Antibody Fv variants against single-stranded DNA-binding protein

The target, single-stranded DNA-binding protein: MTTLFANTVTLRGFLGKDAEAPPSGNIRNDSFAVLLLATVSGIWDLGANEWHPRTDWHRIICPGPFFCGLVRGMRRGEYLEIEGELRNQSDPRTVVVAGEFHSVSKNTDTVHAVRIQRLDRPDALVDFGEDG

The starting Fv: VH: QVQLVQSGAEVKKPGASVKVSCKASGYIFTDYYINWVRQAPGQGLEWMGDILPYNGRTYYDEKFQGRVTMTRDTSISTAYMELSRLRSDDTAVYYCARARFADFFSFDYWGQGTTVTVSS VL: DIQMTQSPSFLSASVGDRVTITCRASQSNSYGFAWYQQKPEKAPKRLIYKASTLQSGVPSRFSGSGSGTEFTLTISSLQPEDFATYYCQQQYGNLTTFGQGTKLEIK

Predicted structure:
């Protein structure tokens, strides 16, 4: 059966902070955990003929009691592979400019996890080049 | 070249607050954590906490929870550490240092330090 | 809570000696371990990170080893400029912890 749409993201990177999950005694079917995953990509600087690494910080939503249990206790620096869906969340806000109310939107890109796998942390090959 | 340049020495009375700045240059400020470490005269290094400038999230050592506030201004690549309700045993040199996950969060560059003296 | 015990607290040695400084952590961890050198009235300088990776520009007489709960810094042939205070550092989750320091003095 052919699906009309495709939305799949695969990320492999390092946990940028300890996982945020509800306490084990307070899990509901609509509970979720949040991960911050760091990946490094690069931009080739044609003018300087050199590689410039940059970090992308991905917000990962891990829905449901199973994922909450799976990620609870994961610590900053753990190495993960995540498969999920890219979501574009619009967060409307009201601001006051010159005494008038205006509606503006803050868009947040998130990945809603479908699969999470803890990987063995790589050794010295994680060096993404020297800074300074 | 990577640099972390801190604000100048401060003399404070007990009960006051101090805010130390750390201006970063030579790298992408939001790619790295900024850590704050202090060192009392003749004593060892004491980690206070960190901030990720990307989103402003902080984590404080429990000893300083409730007295320390770490902030940043990404428009001028500057991190701040504010310590309130100062006591004489807060007299120390305060350092900022940067870290990244690729170095397993060790500190590759340090600021020059800011001496804070708390005396009656 | 993570606790770190660095030993010795003081070490007296001569130029040319081999010296070893040890840190023991209360938690087994291989995520982040580093060594720093600090001279008087100066900021610390990173020597070793990821337990055994030598910082660029640091002399090869410095080496780091260990895993789990015990880590060592070795200076294979002590030089006059190596007399300083040395600190180990562990990263465990969001927490960073320093050892108490080892003052290395000339004999």
């Amino acid at each position: 059966m052919t699906t009309l749409f495709a939305n799949t993201v695969t990320l492999r990177g390092f946990l940028g902070k300890d996982a945020e999950a509800p306490p084990s005694g307070n899990i509901r079917n609509d509970s979720f955990a949040v991960l911050l995953l760091a990946t490094v990509s690069g931009i080739w600087d044609l003018g300087a003929n050199e590689w410039h690494p940059r970090t992308d910080w991905h917000r990962i939503i891990c829905p449901g009691p199973f994922f909450c249990g799976l990620v609870r206790g994961m610590r900053r620096g753990e190495y993960l592979e995540i498969e999920g869906e890219l979501r574009n969340q619009s967060d409307p806000r009201t601001v006051v400019v010159a005494g008038e109310f205006h509606s503006v939107s803050k868009n947040t890109d998130t990945v809603h996890a479908v699969r999470i796998q803890r990987l063995d942390r790589p050794d010295a090959l994680v060096d993404f080049g020297e800074d300074g | 070249q990577v640099q972390l340049v801190q604000s100048g020495a401060e003399v404070k009375k007990p009960g006051a607050s101090v805010k130390v700045s750390c201006k970063a240059s030579g790298y992408i400020f939001t790619d790295y954590y900024i850590n704050w470490v202090r060192q009392a005269p003749g004593q060892g290094l004491e980690w206070m906490g960190d901030i990720l400038p990307y989103n402003g999230r902080t984590y404080y050592d429990e000893k300083f929870q409730g007295r320390v506030t770490m902030t940043r201004d990404t428009s001028i690549s500057t991190a701040y550490m504010e310590l309130s309700r100062l006591r004489s045993d807060d007299t120390a040199v305060y350092y900022c240092a940067r870290a990244r996950f690729a170095d397993f969060f060790s500190f590759d560059y340090w600021g020059q330090g800011t001496t804070v003296t708390v005396s009656s | 809570d993570i606790q770190m015990t660095q030993s010795p607290s003081f070490l007296s040695a001569s130029v040319g000696d081999r010296v070893t400084i040890t840190c023991r952590a209360s938690q087994s961890n291989s995520y982040g371990f580093a060594w720093y050198q600090q001279k008087p009235e100066k900021a610390p300088k990173r020597l070793i990170y990821k337990a055994s990776t030598l910082q660029s520009g640091v002399p090869s007489r410095f080496s780091g080893s260990g895993s789990g709960t015990e880590f060592t810094l070795t200076i294979s042939s002590l030089q006059p400029e190596d007399f300083a205070t040395y600190y180990c550092q562990q990263q465990y989750g969001n927490l960073t912890t320093f050892g108490q320091g080892t003052k290395l003095e000339i004999k």

The site covered target strands carrying Phe14, Arg54, Thr55 and Trp57, and loops carrying Gly16 to Asp18, Arg75, Arg76 and Arg121. Below, binder residues are marked HC (heavy chain) or LC (light chain), and unmarked residues are the target's. Numbering is sequential along each chain. All structures and outcomes came from calculation, with nothing measured. The starting Fv was the first baseline.

The first mutant had leucine in place of LC Gly93 and was predicted to bind far worse. The glycine, in CDR-L3, had hydrogen-bonded through its backbone to Arg76. With leucine the complex could not be modelled reliably, so crowding by the larger side chain was only a possible explanation.

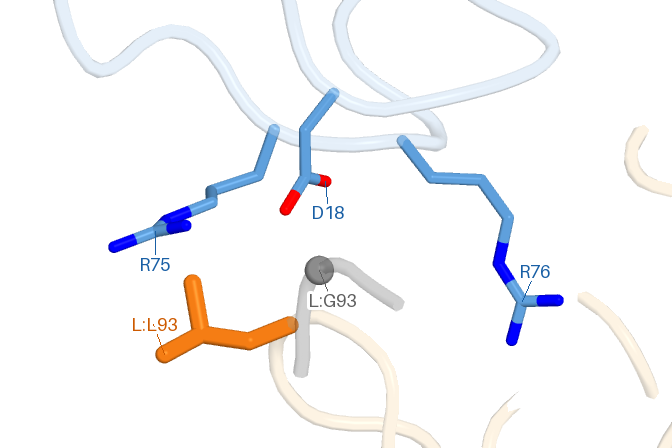
Leucine in place of LC Gly93 near Asp18, Arg75 and Arg76, with the old residue gray, the new one orange and target residues blue. Each close-up shows one of several predicted models, with close polar atoms joined by dashes; the description keeps to bonds found in a majority of the models.

Proline in place of HC Phe101 scored far above the baseline and was carried forward. In CDR-H3, the phenylalanine had rested against Phe14, Ala38, Val40 and Phe128. Proline kept Phe14 and Ala38 and reached Trp57, while HC Asp31 gained contact with Arg54 and HC Phe104 with Phe14. Its compact ring, which restricts the backbone, may have helped the loop and its neighbors settle onto the strands.

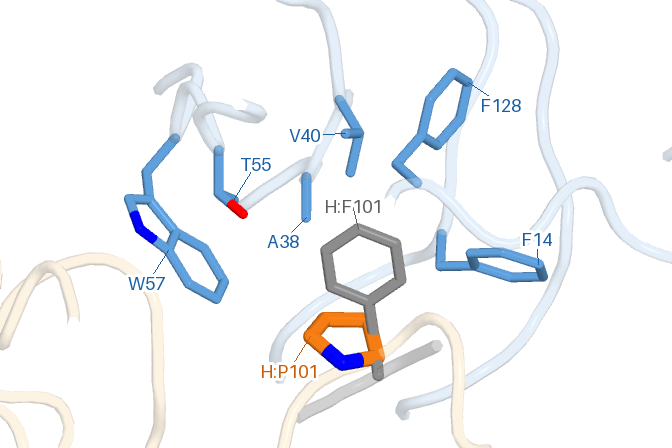
Proline in place of HC Phe101, with Phe14, Ala38, Val40, Trp57 and Phe128.

Lysine in place of HC Asp31 was predicted to impair binding severely. This CDR-H1 aspartate had formed a salt bridge with Arg54 and a hydrogen bond to the Thr55 backbone. The mutant gave no trustworthy pose, but a positive charge beside Arg54 was a plausible liability.

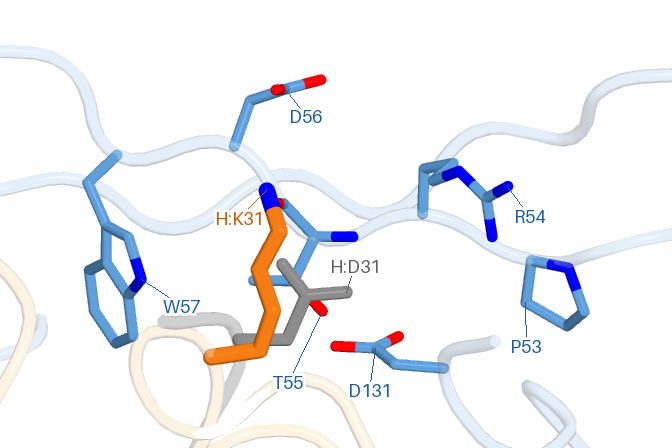
Lysine in place of HC Asp31, with Arg54, Thr55 and Trp57.

With threonine in place of HC Asp31, the modelled interface deteriorated sharply. Threonine still touched Thr55 and bonded to it through its own backbone, but the Arg54 contact and the side-chain hydrogen bond were gone. HC Arg57 also sat close to the like-charged Lys17. Being small and polar was apparently not enough here.

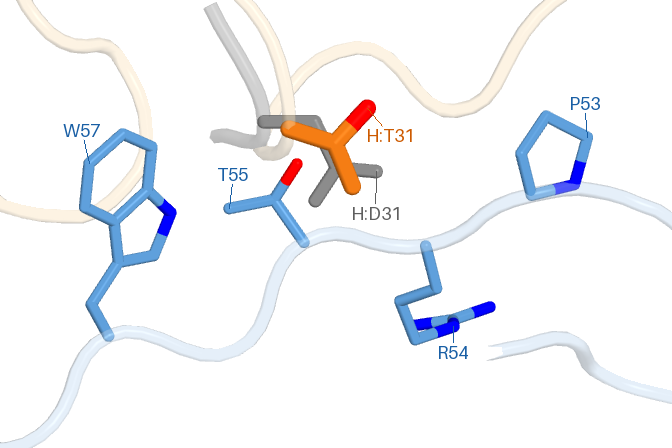
Threonine in place of HC Asp31, with Arg54, Thr55 and Trp57.

The mutant with leucine in place of HC Asp31 scored far below the baseline. Its placement on the target was too uncertain to read contacts from. Leucine resembles aspartate in shape but has no charge or side-chain hydrogen bonding, which suggested that the carboxylate mattered.

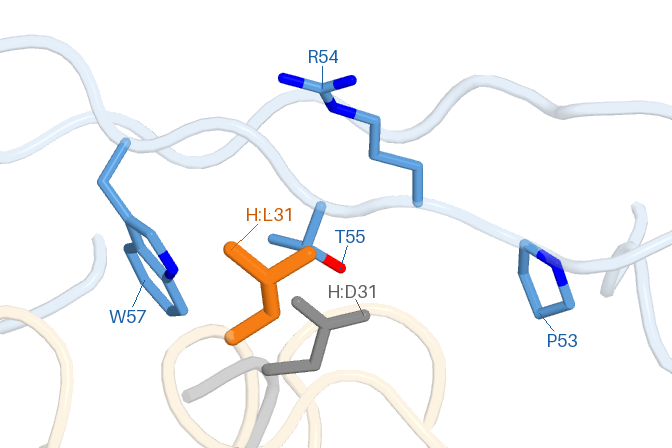
Leucine in place of HC Asp31, with Arg54, Thr55 and Trp57.

Leucine in place of LC Asn94 was strongly disfavored by the calculation. The CDR-L3 asparagine had hydrogen-bonded to both the side chain and the backbone of Asp18. No dependable pose emerged, perhaps because a hydrocarbon could not replace the amide's bonds to that acidic residue.

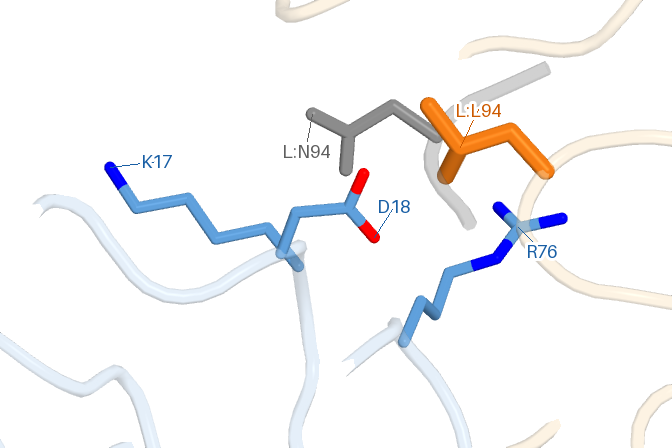
Leucine in place of LC Asn94, with Lys17, Asp18 and Arg76.

Histidine in place of HC Arg100 was predicted to improve binding, and this mutant became the baseline. The CDR-H3 arginine had formed salt bridges with Asp127 and Glu130, near the end of the target chain; histidine instead hydrogen-bonded to Thr55. A bond to the strand already held by HC Asp31 may have been worth more than charge pairs with a possibly mobile tail.

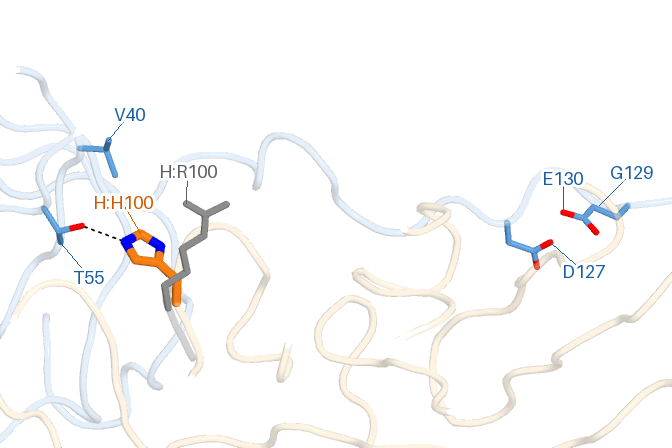
Histidine in place of HC Arg100, with Thr55, Asp127 and Glu130.

The next mutant combined tyrosine in place of HC Asp31, valine in place of HC Tyr54, leucine in place of HC Phe105 and isoleucine in place of LC Ser30. It was predicted to bind far worse. HC Tyr31 lay against Arg54 and Thr55 without the hydrogen bond to the Thr55 backbone, and HC Leu105 kept Arg76 but lost Gly77. HC Val54 stayed on Trp57, and the LC Ile30 backbone gained a bond to Arg121. Losing the aspartate was a likely contributor, given the earlier mutants, though its share could not be separated.

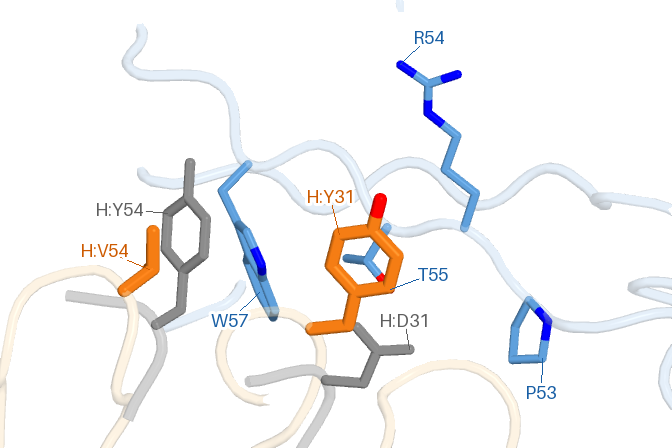
Tyrosine in place of HC Asp31 and valine in place of HC Tyr54, with Arg54, Thr55 and Trp57.

Tryptophan in place of HC Asp31 scored below the baseline. It spread over Pro53, Arg54 and Thr55 and bonded to Thr55 through its backbone. The wider contact may have partly offset the loss of the aspartate's side-chain hydrogen bond. This baseline lacked the Arg54 salt bridge, so the aspartate's value seemed to go beyond that charge pair.

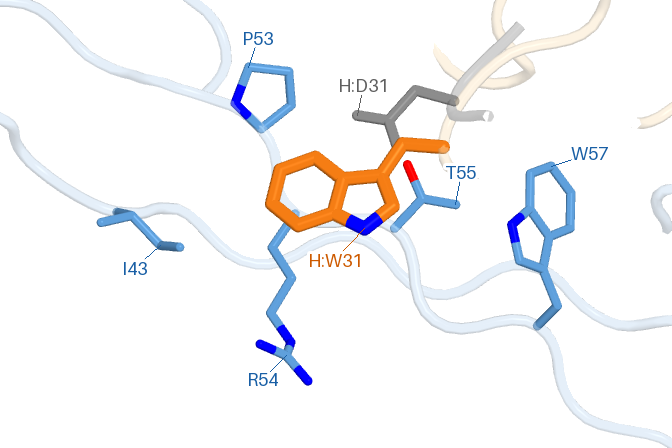
Tryptophan in place of HC Asp31, with Pro53, Arg54 and Thr55.

Glutamine in place of HC Thr30, lysine in place of HC Tyr33, phenylalanine in place of HC Tyr54 and glutamine in place of LC Lys50 came together, and the modelled interface deteriorated greatly. The pose shifted, although HC Gln30 and HC Phe54 preserved their Trp57 contacts. HC Lys33 still bonded to the Gly16 backbone, but it gave up the ring's packing on Trp57 and brought positive charge near Arg76. Salt bridges from LC Lys50 to Asp123 and from HC Arg57 to Glu20 also disappeared. Poorer charge matching and lost packing could both have contributed.

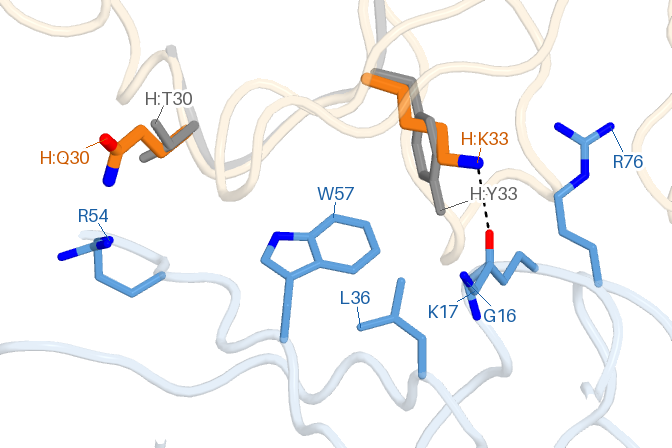
Lysine in place of HC Tyr33 and glutamine in place of HC Thr30, with Gly16, Trp57 and Arg76.

Another mutant carried threonine in place of HC Tyr54, aspartate in place of HC Arg57, serine in place of LC Gly93 and lysine in place of LC Leu95. It was predicted to bind better, and all four edits entered the baseline. In CDR-H2, HC Thr54 added a hydrogen bond to Trp57 while still lying against it, and HC Asp57 paired with Lys17 where the arginine had paired with Glu20. LC Ser93 hydrogen-bonded to Asp18, which the glycine had only grazed, suggesting that a small polar side chain suited this spot better than leucine had. LC Lys95, like its predecessor, made no lasting contact.

The pose also moved, bringing HC Tyr33 against Gly16 and Arg76 and letting the HC Ala102 backbone bond to Arg121. In exchange, HC Phe104 left Phe14, LC Gln91 lost its bond to Arg76, and the LC Asn94 backbone lost its bond to Asp18. No single edit could be credited.

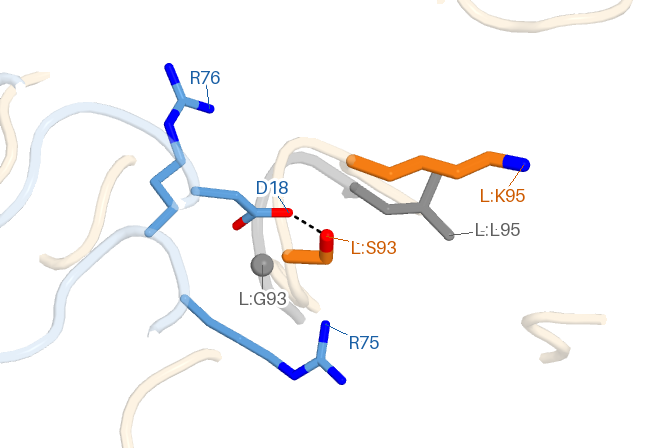
Serine in place of LC Gly93 and lysine in place of LC Leu95, with Asp18, Arg75 and Arg76.

Valine in place of HC Asn55, tyrosine in place of HC Asp57, valine in place of HC His100 and leucine in place of HC Ala102 were together heavily disfavored by the calculation. The Lys17 salt bridge went, as did the hydrogen bonds from HC His100 to Thr55, HC Ala102 to Arg121 and HC Thr54 to Trp57. HC Tyr57 leaned on Lys17 and Leu36, and HC Leu102 on Val40, but neither valine engaged the target steadily. The new packing apparently could not repay the lost polar bonds, even with HC Asp31 again paired with Arg54.

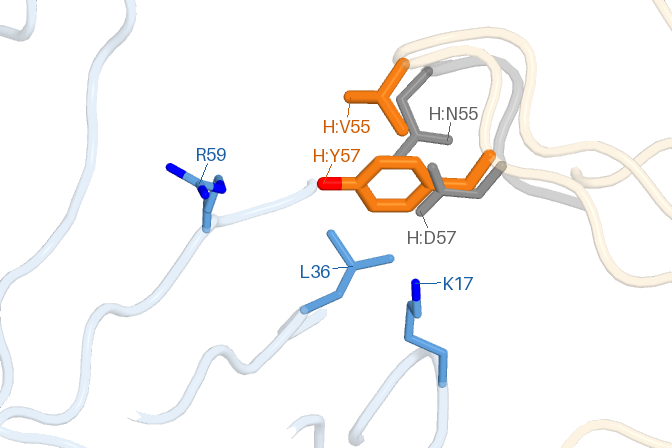
Tyrosine in place of HC Asp57 and valine in place of HC Asn55, with Lys17, Leu36 and Arg59.

A mutant with isoleucine in place of HC Thr30, tryptophan in place of HC Thr54, arginine in place of LC Lys50 and asparagine in place of LC Gln55 scored about level with the baseline and was not kept. In a shifted pose, HC Ile30 retained the backbone bond to Trp57, while HC Trp54 touched that ring without a hydrogen bond. LC Arg50 reached Leu125, and LC Asn55 had no stable contact. Gains elsewhere, including the salt bridge from HC Asp31 to Arg54, may have balanced losses such as the HC Ala102 bond to Arg121.

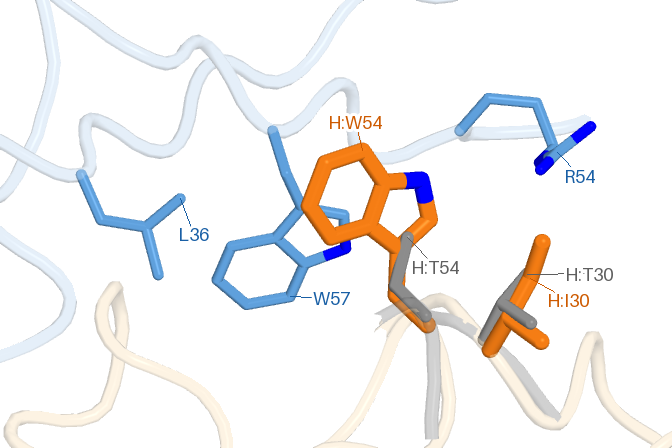
Tryptophan in place of HC Thr54 and isoleucine in place of HC Thr30, with Leu36, Arg54 and Trp57.

Leucine in place of both HC Thr30 and HC Tyr32, phenylalanine in place of HC Asn55 and tryptophan in place of LC Gln91 were jointly predicted to impair binding. HC Phe55 gained packing on Leu36, Trp57 and Arg59, and LC Trp91 on Arg76, while the leucines made little or no contact. As the pose moved, HC Asp31 gained bonds to Arg54 and Trp57, but HC positions 30 and 54 lost their hydrogen bonds to Trp57, and HC Ala102 its bond to Arg121. The added bulk may have displaced the loops, though these mixed changes did not settle the cause.

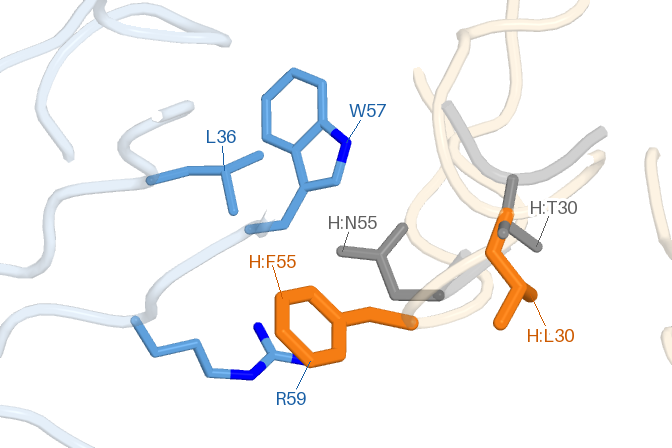
Phenylalanine in place of HC Asn55 and leucine in place of HC Thr30, with Leu36, Trp57 and Arg59.

The best design overall differed from the start by HC Thr54, HC Asp57, HC His100, HC Pro101, LC Ser93 and LC Lys95. It was predicted to bind far better than the starting Fv, and its interface was modelled with confidence.

Its sequence: VH: QVQLVQSGAEVKKPGASVKVSCKASGYIFTDYYINWVRQAPGQGLEWMGDILPTNGDTYYDEKFQGRVTMTRDTSISTAYMELSRLRSDDTAVYYCARAHPADFFSFDYWGQGTTVTVSS VL: DIQMTQSPSFLSASVGDRVTITCRASQSNSYGFAWYQQKPEKAPKRLIYKASTLQSGVPSRFSGSGSGTEFTLTISSLQPEDFATYYCQQQYSNKTTFGQGTKLEIK

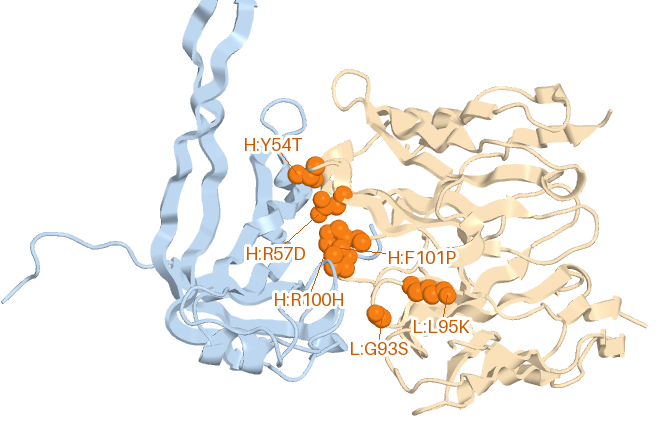
The final complex, with the target pale blue, the binder pale orange and side chains that differ from the start as orange spheres.

Along the target's strands, the predictions favored proline at HC 101 against Phe14 and Trp57, histidine at HC 100 bonded to Thr55, and aspartate at HC 31 beside Arg54 and bonded to the Thr55 backbone. At Asp18 they favored asparagine over leucine at LC 94. Each of these preferences rested on single edits. Threonine at HC 54 for Trp57, aspartate at HC 57 for Lys17 and serine at LC 93 for Asp18 were favored only as part of a group. The best model also surrounded Arg76 with the rings of HC Tyr33 and HC Phe105 and the charge of HC Asp50, none of them tested alone.

The calculations argued against replacing HC Asp31, against leucine at LC 93 or LC 94 and, more tentatively, against positive charge beside Arg54 or Arg76. They also tended to disfavor hydrophobic packing gained at the cost of existing hydrogen bonds and salt bridges.